Engineer: This site on a bacteriophage protein mixes greasy patches with charged side chains and exposed backbone. How does a small helical binder cover the former while giving the latter polar partners?
The target is: MSKRPWQKWSEQEEADLRRVWTADGPIKQYLDLFNGRSMHAVLAHGADMGLGERPNRNARAGHPTESAILRALKLGPMDSLELSAKTGISRRTVMKHLKALHAKRHVYVSAWERFGASGYPARIYALGNRKDAPRPPARTPGQKWQDRMSHLKKHRPDEYMRVMARRRANAQRRTGTAKRDIAAQALFGRATA
The starting binder is: MSDEYFMENLFIAIYKDYKKLFKDEYKKASPEEKEEIIKEANGLMRDFFGELAKDFDFRDHLD

Predicted structure:
């Protein structure tokens, strides 16, 4: 696809851009004024002219919650909990609006991460219209246990050591207690500790 | 809708940030270096916006 060669912006094009910058509707509705330039080329030039943000004349019709979410995502990809903390909006409401923004292709799932020892994988949202990262496969019971132990070892090493000590004791009890009970019965009685 | 205004303003903000990263280097660059800077800047825009920015080319905007 050939690109249109750069053309110097005329005084008329710039006057028209100043006029439409505050007009209703997306810039794409006015592209016939700009000699076949793309929407993004027009937006970039408006920025270069110092016009700032385009005002939203229908602010009442907008979604303040959705705008807050999108602003937070300018800082980087986040899950719904991080977005809730950053925006001050309840997590349930954030999730509702993330679903709506995703359907409009304003955000996408950039990654999946598991937080905590036993949580389901959480979607990490980012700005843009890119293909969603695939959901990771369900963990096996062994993988779930390994993840729990790794999390405990890192964040609660006291609890990790207690869990591992209990496991060692239980394993010794199954083999050692059974051997002791068999030997005690063979030698005429229960062994006591 | 107001979401389209937000996405337009997001594009403006990111465009300004990325232009700021490259404009001084571009101004001083040789023609060959200018081509590499344009490729890098376009790559950043594509990485951020995906297909939304596929028709945008920094060549016309680095001055």

Analyst: Every structure and binding effect here is a model's prediction, not an experimental finding.

Engineer: Take A53V/H61F, both in a binder loop. Ala53 has no steady contact, and His61 rests on the target's Ala41 and Ala44. Better, worse or a tie?

Analyst: Better, by prediction, and it becomes the current lead. Val53 reaches the target's His40, while Phe61 covers both alanines. The binder's Phe11 also gains target Ala44, and its Asp55 gains Ser38 and His40. Extra nonpolar coverage probably helps, though neither change is tested alone.

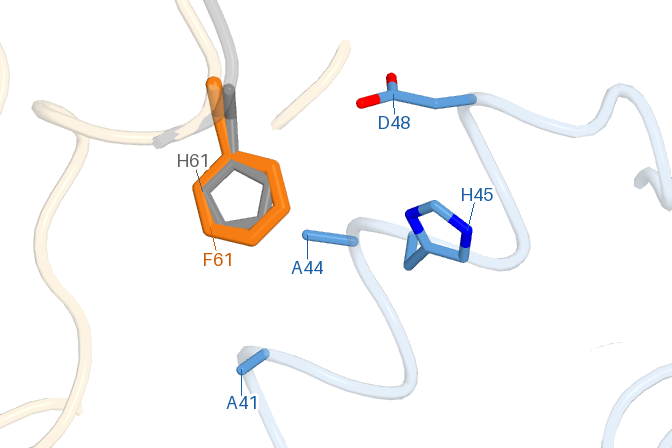
H61F beside target Ala41, Ala44, His45 and Asp48, with the old side chain gray, the new one orange and target residues blue. The close-ups each come from a single predicted structure, whose polar contacts are dashed; the discussion ignores those that don't recur across predictions.

Engineer: In S2G/E8V/Y15N, Ser2 has no steady partner. Glu8, in the first helix, packs against target Pro26, Ile27 and Leu43, hydrogen-bonds to Ile27's backbone and pairs with Arg54. Tyr15 covers target Ala44, Ala47 and Asp48, hydrogen-bonding to the last. Good or bad for binding?

Analyst: Very bad, the model says, with no reliable placement. Valine cannot make glutamate's polar bonds and asparagine lacks tyrosine's ring, so either loss could be responsible.

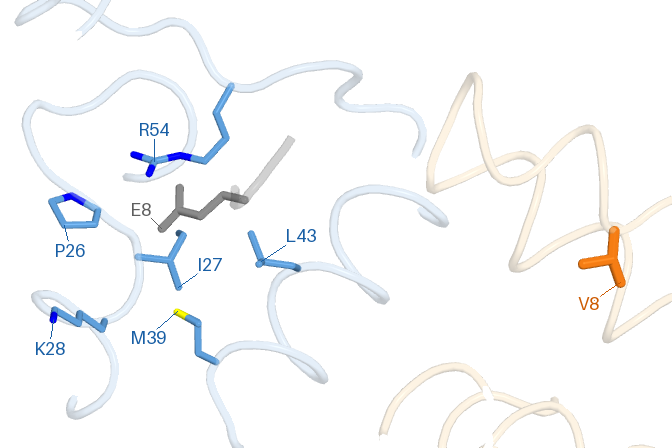
E8V overlaid on the earlier pose, near target Ile27, Leu43 and Arg54.

Engineer: Could D3G/E8K/D47N weaken the interaction? Besides Glu8, it replaces Asp3, which pairs with target Lys104 but sits near Glu66, and Asp47, whose backbone bonds to target Arg130.

Analyst: Yes, a large weakening is predicted, and the docking becomes uncertain. Three acids vanish together, and Lys8 would plausibly be repelled by the target's Arg54.

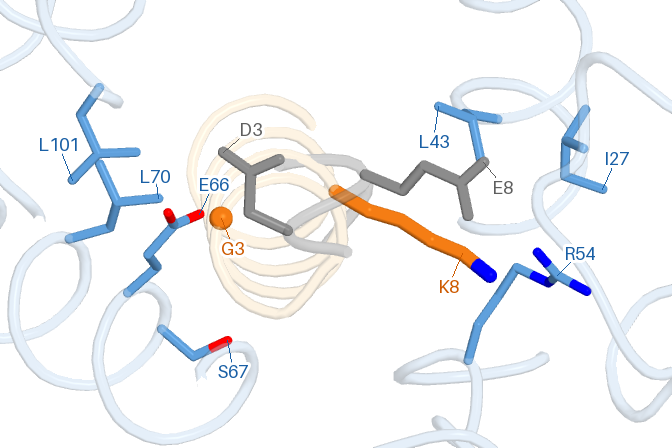
E8K and D3G overlaid on the earlier pose, with target Ile27, Arg54 and Glu66.

Engineer: F6Y/D47E/D60Q alters Asp47 again, along with Phe6, on target Leu70, and Asp60, on target Trp6. Which way, if any, does binding move?

Analyst: Sharply downward in the prediction, with no trustworthy pose. Burying a hydroxyl near the target's Leu70 might be costly, but the contacts don't explain so large a fall from such mild changes.

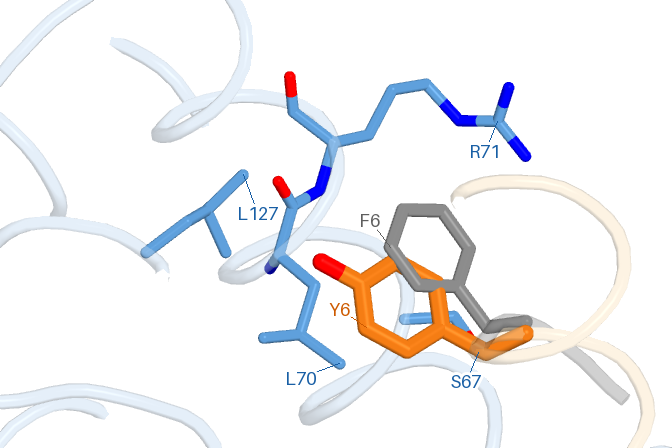
F6Y overlaid on the earlier pose, near target Ser67, Leu70 and Arg71.

Engineer: How would you tag Y5F/I12V/D55L? Tyr5 lies on target Gly25, Pro55 and Asn56, bonding to Gly25's backbone. Ile12 contacts target Trp21 and Leu43, and Asp55 touches target Ser38 and hydrogen-bonds to His40.

Analyst: Far worse, as modelled, with no dependable arrangement. Two hydrogen-bonding groups go and a packed side chain shrinks, so the cause is unresolved.

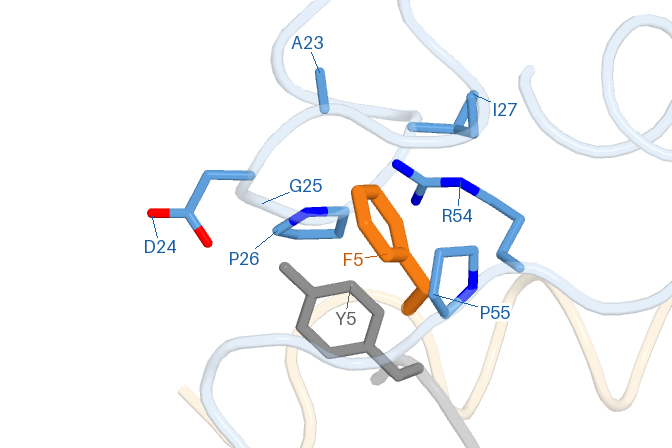
Y5F overlaid on the earlier pose, near target Gly25, Arg54 and Pro55.

Engineer: Is F6H/D60N/F61P good or bad? Those residues sit on the target's Leu70, Trp6 and alanine pair, respectively.

Analyst: Very bad, by prediction, and no convincing complex emerges. Histidine is more polar than phenylalanine, while proline covers less and constrains the loop, so two nonpolar contacts may suffer.

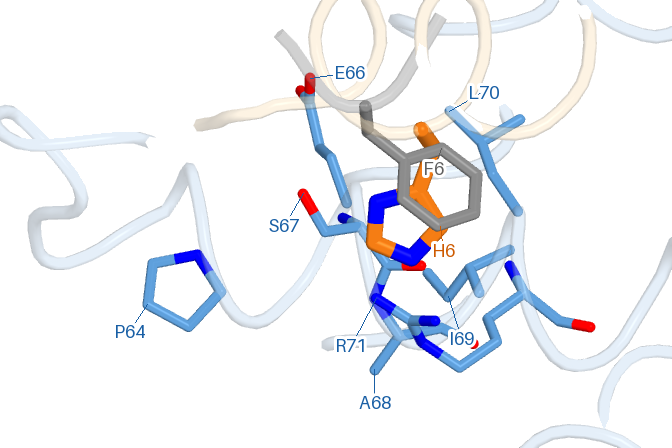
F6H overlaid on the earlier pose, near target Glu66, Leu70 and Arg71.

Engineer: Could Y5I alone weaken things? Tyr5 has that bond to target Gly25, plus packing on Pro55 and Asn56.

Analyst: Unlikely; predicted binding strengthens, making this the current lead. Ile5 still touches target Gly25 and Asn56, so the hydroxyl is dispensable. A compact side chain may fit these loops more easily.

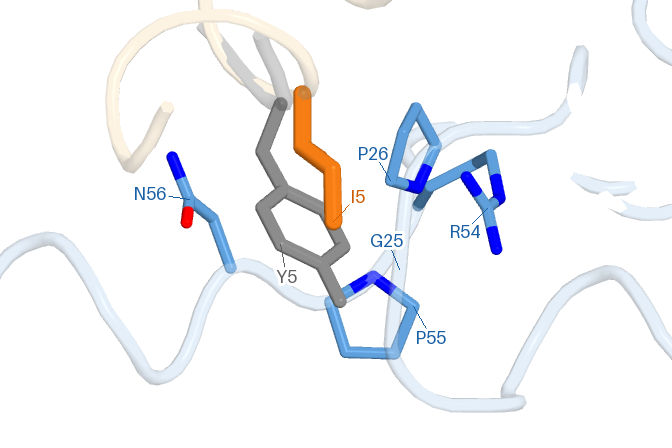
Y5I beside target Gly25, Pro55 and Asn56, with the old binder overlaid on the new pose.

Engineer: Where does A29G move binding? Ala29 is in a loop, without steady target contact.

Analyst: It is predicted to stay about level, and the current lead stands. Gly29 makes no steady contact either, which probably explains the indifference.

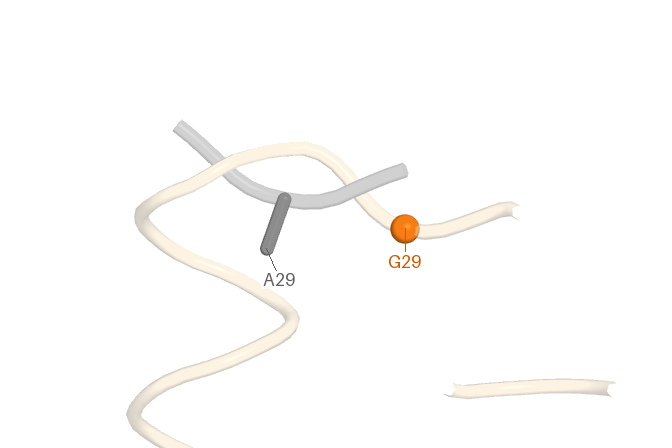
A29G, with no target residue close enough to draw.

Engineer: Tag Y15Q/F49Y. Tyr15 spans target Ala44, Ala47 and Asp48, while Phe49, in the second helix, shares a backbone hydrogen bond with target Asn129.

Analyst: Far worse, computationally. Gln15 keeps only target Ala44, and Tyr49 lies against target Leu127. The binder shifts, breaking its Asp3's salt bridge to Lys104. Losing the ring and its bond to Asp48 is a likely contributor.

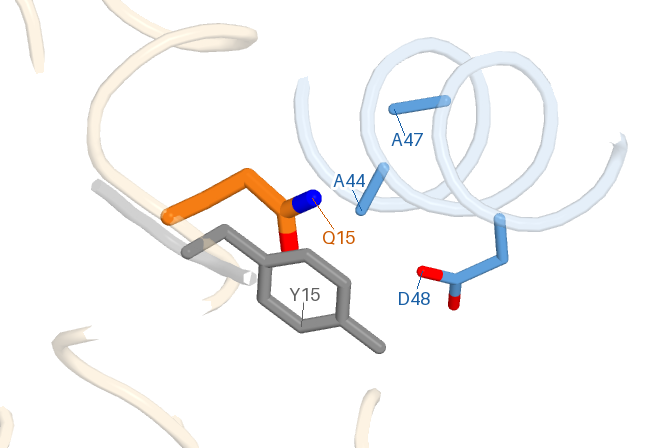
Y15Q beside target Ala44, Ala47 and Asp48.

Engineer: Good or bad for S2T/D47T? Ser2 grazes the target loop around Asn58, and Asp47 now forms a salt bridge with target Arg130.

Analyst: Very bad, in the model. Thr2 settles on target Asn58, but Thr47 only brushes Arg130. The lost charge pair may outweigh the packing gained, including binder Ile14 on target Lys74.

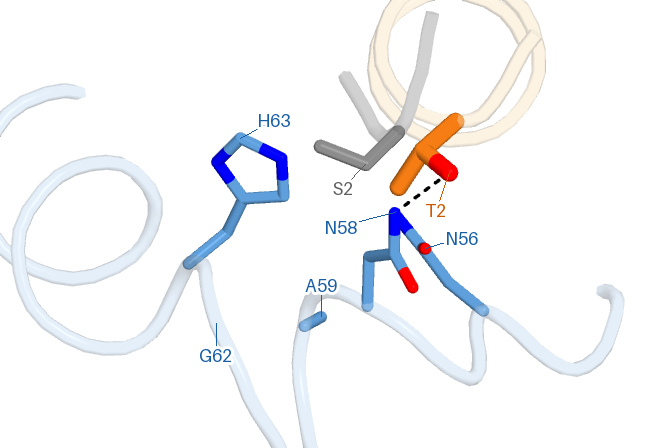
S2T beside target Asn56, Asn58 and His63.

Engineer: Could E4P/K34R/L52E weaken binding? Glu4 touches target Pro26 and pairs with Lys28. Lys34 has no steady contact, and Leu52 packs on target Asn129, its backbone bonding to His40.

Analyst: Unlikely; it should strengthen predicted binding, and it becomes the current lead. Pro4 stays on target Pro26, Arg34 remains free, and Glu52 skims target His40. The pose shifts: binder Asp3 trades Lys104 for Asn56, while binder Leu10 and Asp17 gain Leu70 and Lys74. Proline may steady the helix's start, but credit cannot be divided.

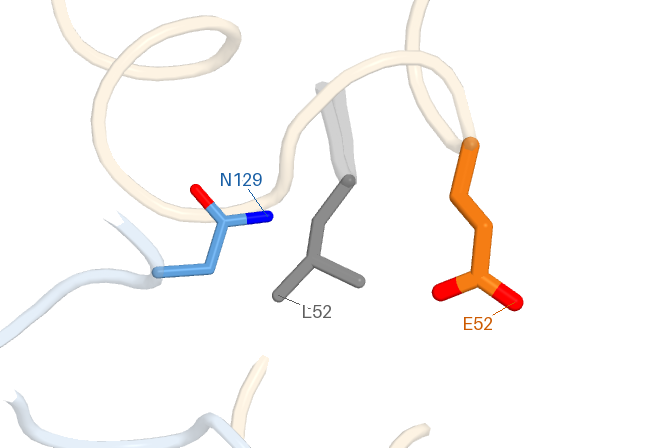
L52E beside target Asn129.

Engineer: Which direction for E8R/Y15N/D17L? Glu8 and Tyr15 hold their usual partners, and Asp17 forms a salt bridge with target Lys74.

Analyst: Steeply downward, by prediction. The binder lands differently, with Leu17 on target Leu187 and Phe188, and neither Arg8 nor Asn15 in steady contact. Removing three polar attachments probably unseats the helix.

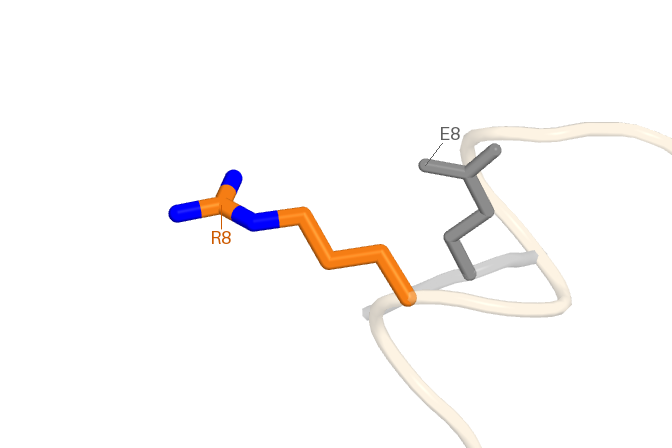
E8R, with the old binder overlaid on the new pose and no target residue close enough to draw.

Engineer: How about M7L/N9D/G50T? Met7 rests on target His106. Asn9 packs against target Glu53 and Arg54, bonding to the latter's backbone, and Gly50 grazes target Asn129.

Analyst: Far worse, as predicted, with placement uncertain. Asp9 loses a hydrogen-bond donor and brings negative charge near the target's Glu53; threonine might also strain the glycine's loop.

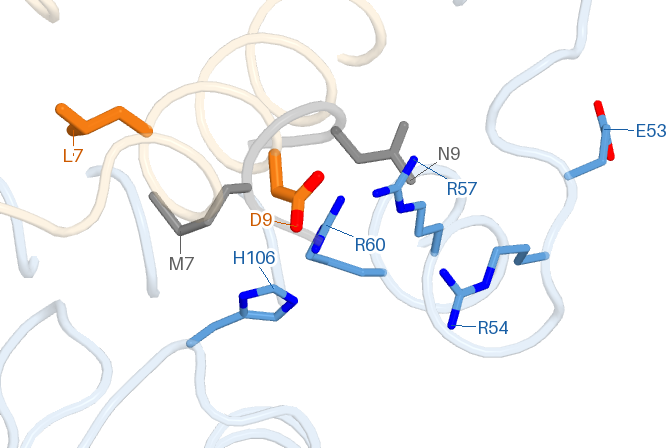
N9D and M7L beside target Glu53, Arg54 and His106.

Engineer: Is E52I good or bad? Glu52 only skims target His40.

Analyst: Very bad, the model says, leaving no credible pose. The contacts don't explain it. Leucine was accommodated earlier, so isoleucine's branching near the backbone may suit this loop poorly.

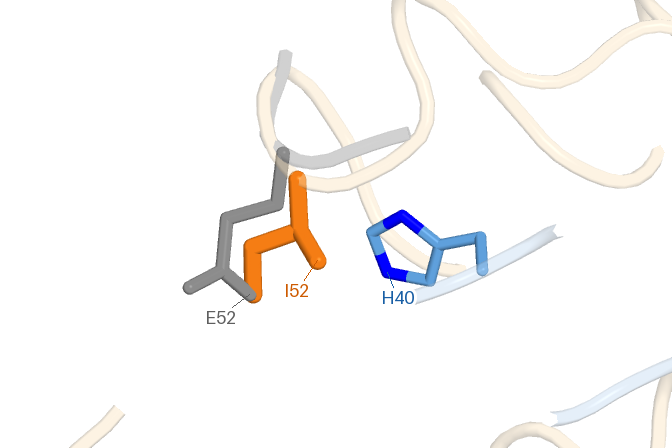
E52I overlaid on the earlier pose, near target His40.

Engineer: Could S2R/E8L/F56Y weaken binding? Ser2 brushes target Lys104, Glu8 holds target Ile27 and Arg54, and Phe56 covers target His40 and Ala44.

Analyst: Yes, greatly, by prediction, and the binder finds no settled position. Leucine cannot replace Glu8's polar bonds, though the other changes may contribute.

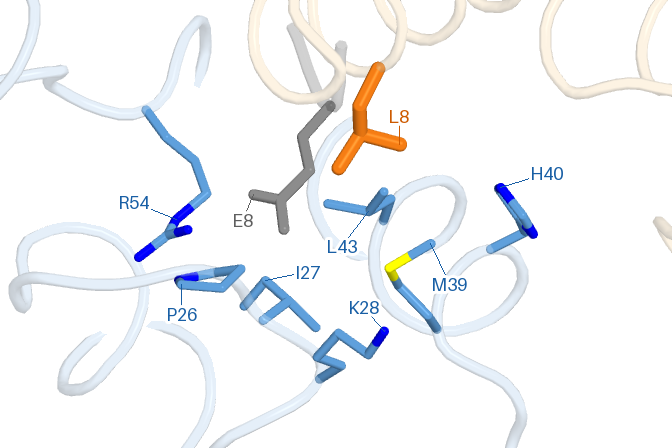
E8L overlaid on the earlier pose, near target Ile27, Leu43 and Arg54.

Engineer: Which design is best overall?

Analyst: The one carrying E4P/Y5I/K34R/L52E/A53V/H61F, predicted to bind far better than the start, with a confidently modelled interface.
Its sequence is: MSDPIFMENLFIAIYKDYKKLFKDEYKKASPEEREEIIKEANGLMRDFFGEEVKDFDFRDFLD

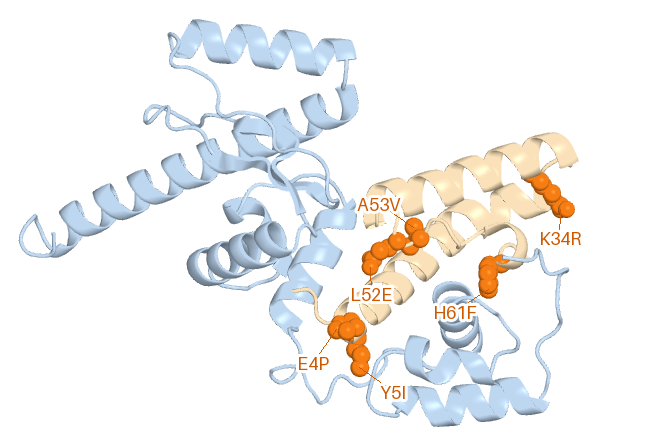
The whole final complex, with the target pale blue, the binder pale orange and changed side chains as orange spheres.

Engineer: So what does this target want?

Analyst: The predictions favor a first helix combining polar attachments with nonpolar packing. Binder Glu8 serves target Ile27 and Arg54, binder Asn9 bonds to Arg54's backbone, and binder Tyr15 reaches Asp48. Acids at binder positions 17 and 47 meet target Lys74 and Arg130.

Nonpolar binder residues do the covering: compact Ile5 on the target's loops, Phe6 near its Glu66, Phe11 and Ile12 around its Leu43, and Val53, Phe56 and Phe61 along its His40 to Ala44 stretch.

The predictions discourage isoleucine at binder position 52. They also argue against replacing its Glu8, Tyr15 or Asp47, or making its Phe6 more polar, although those changes only ever appear alongside others.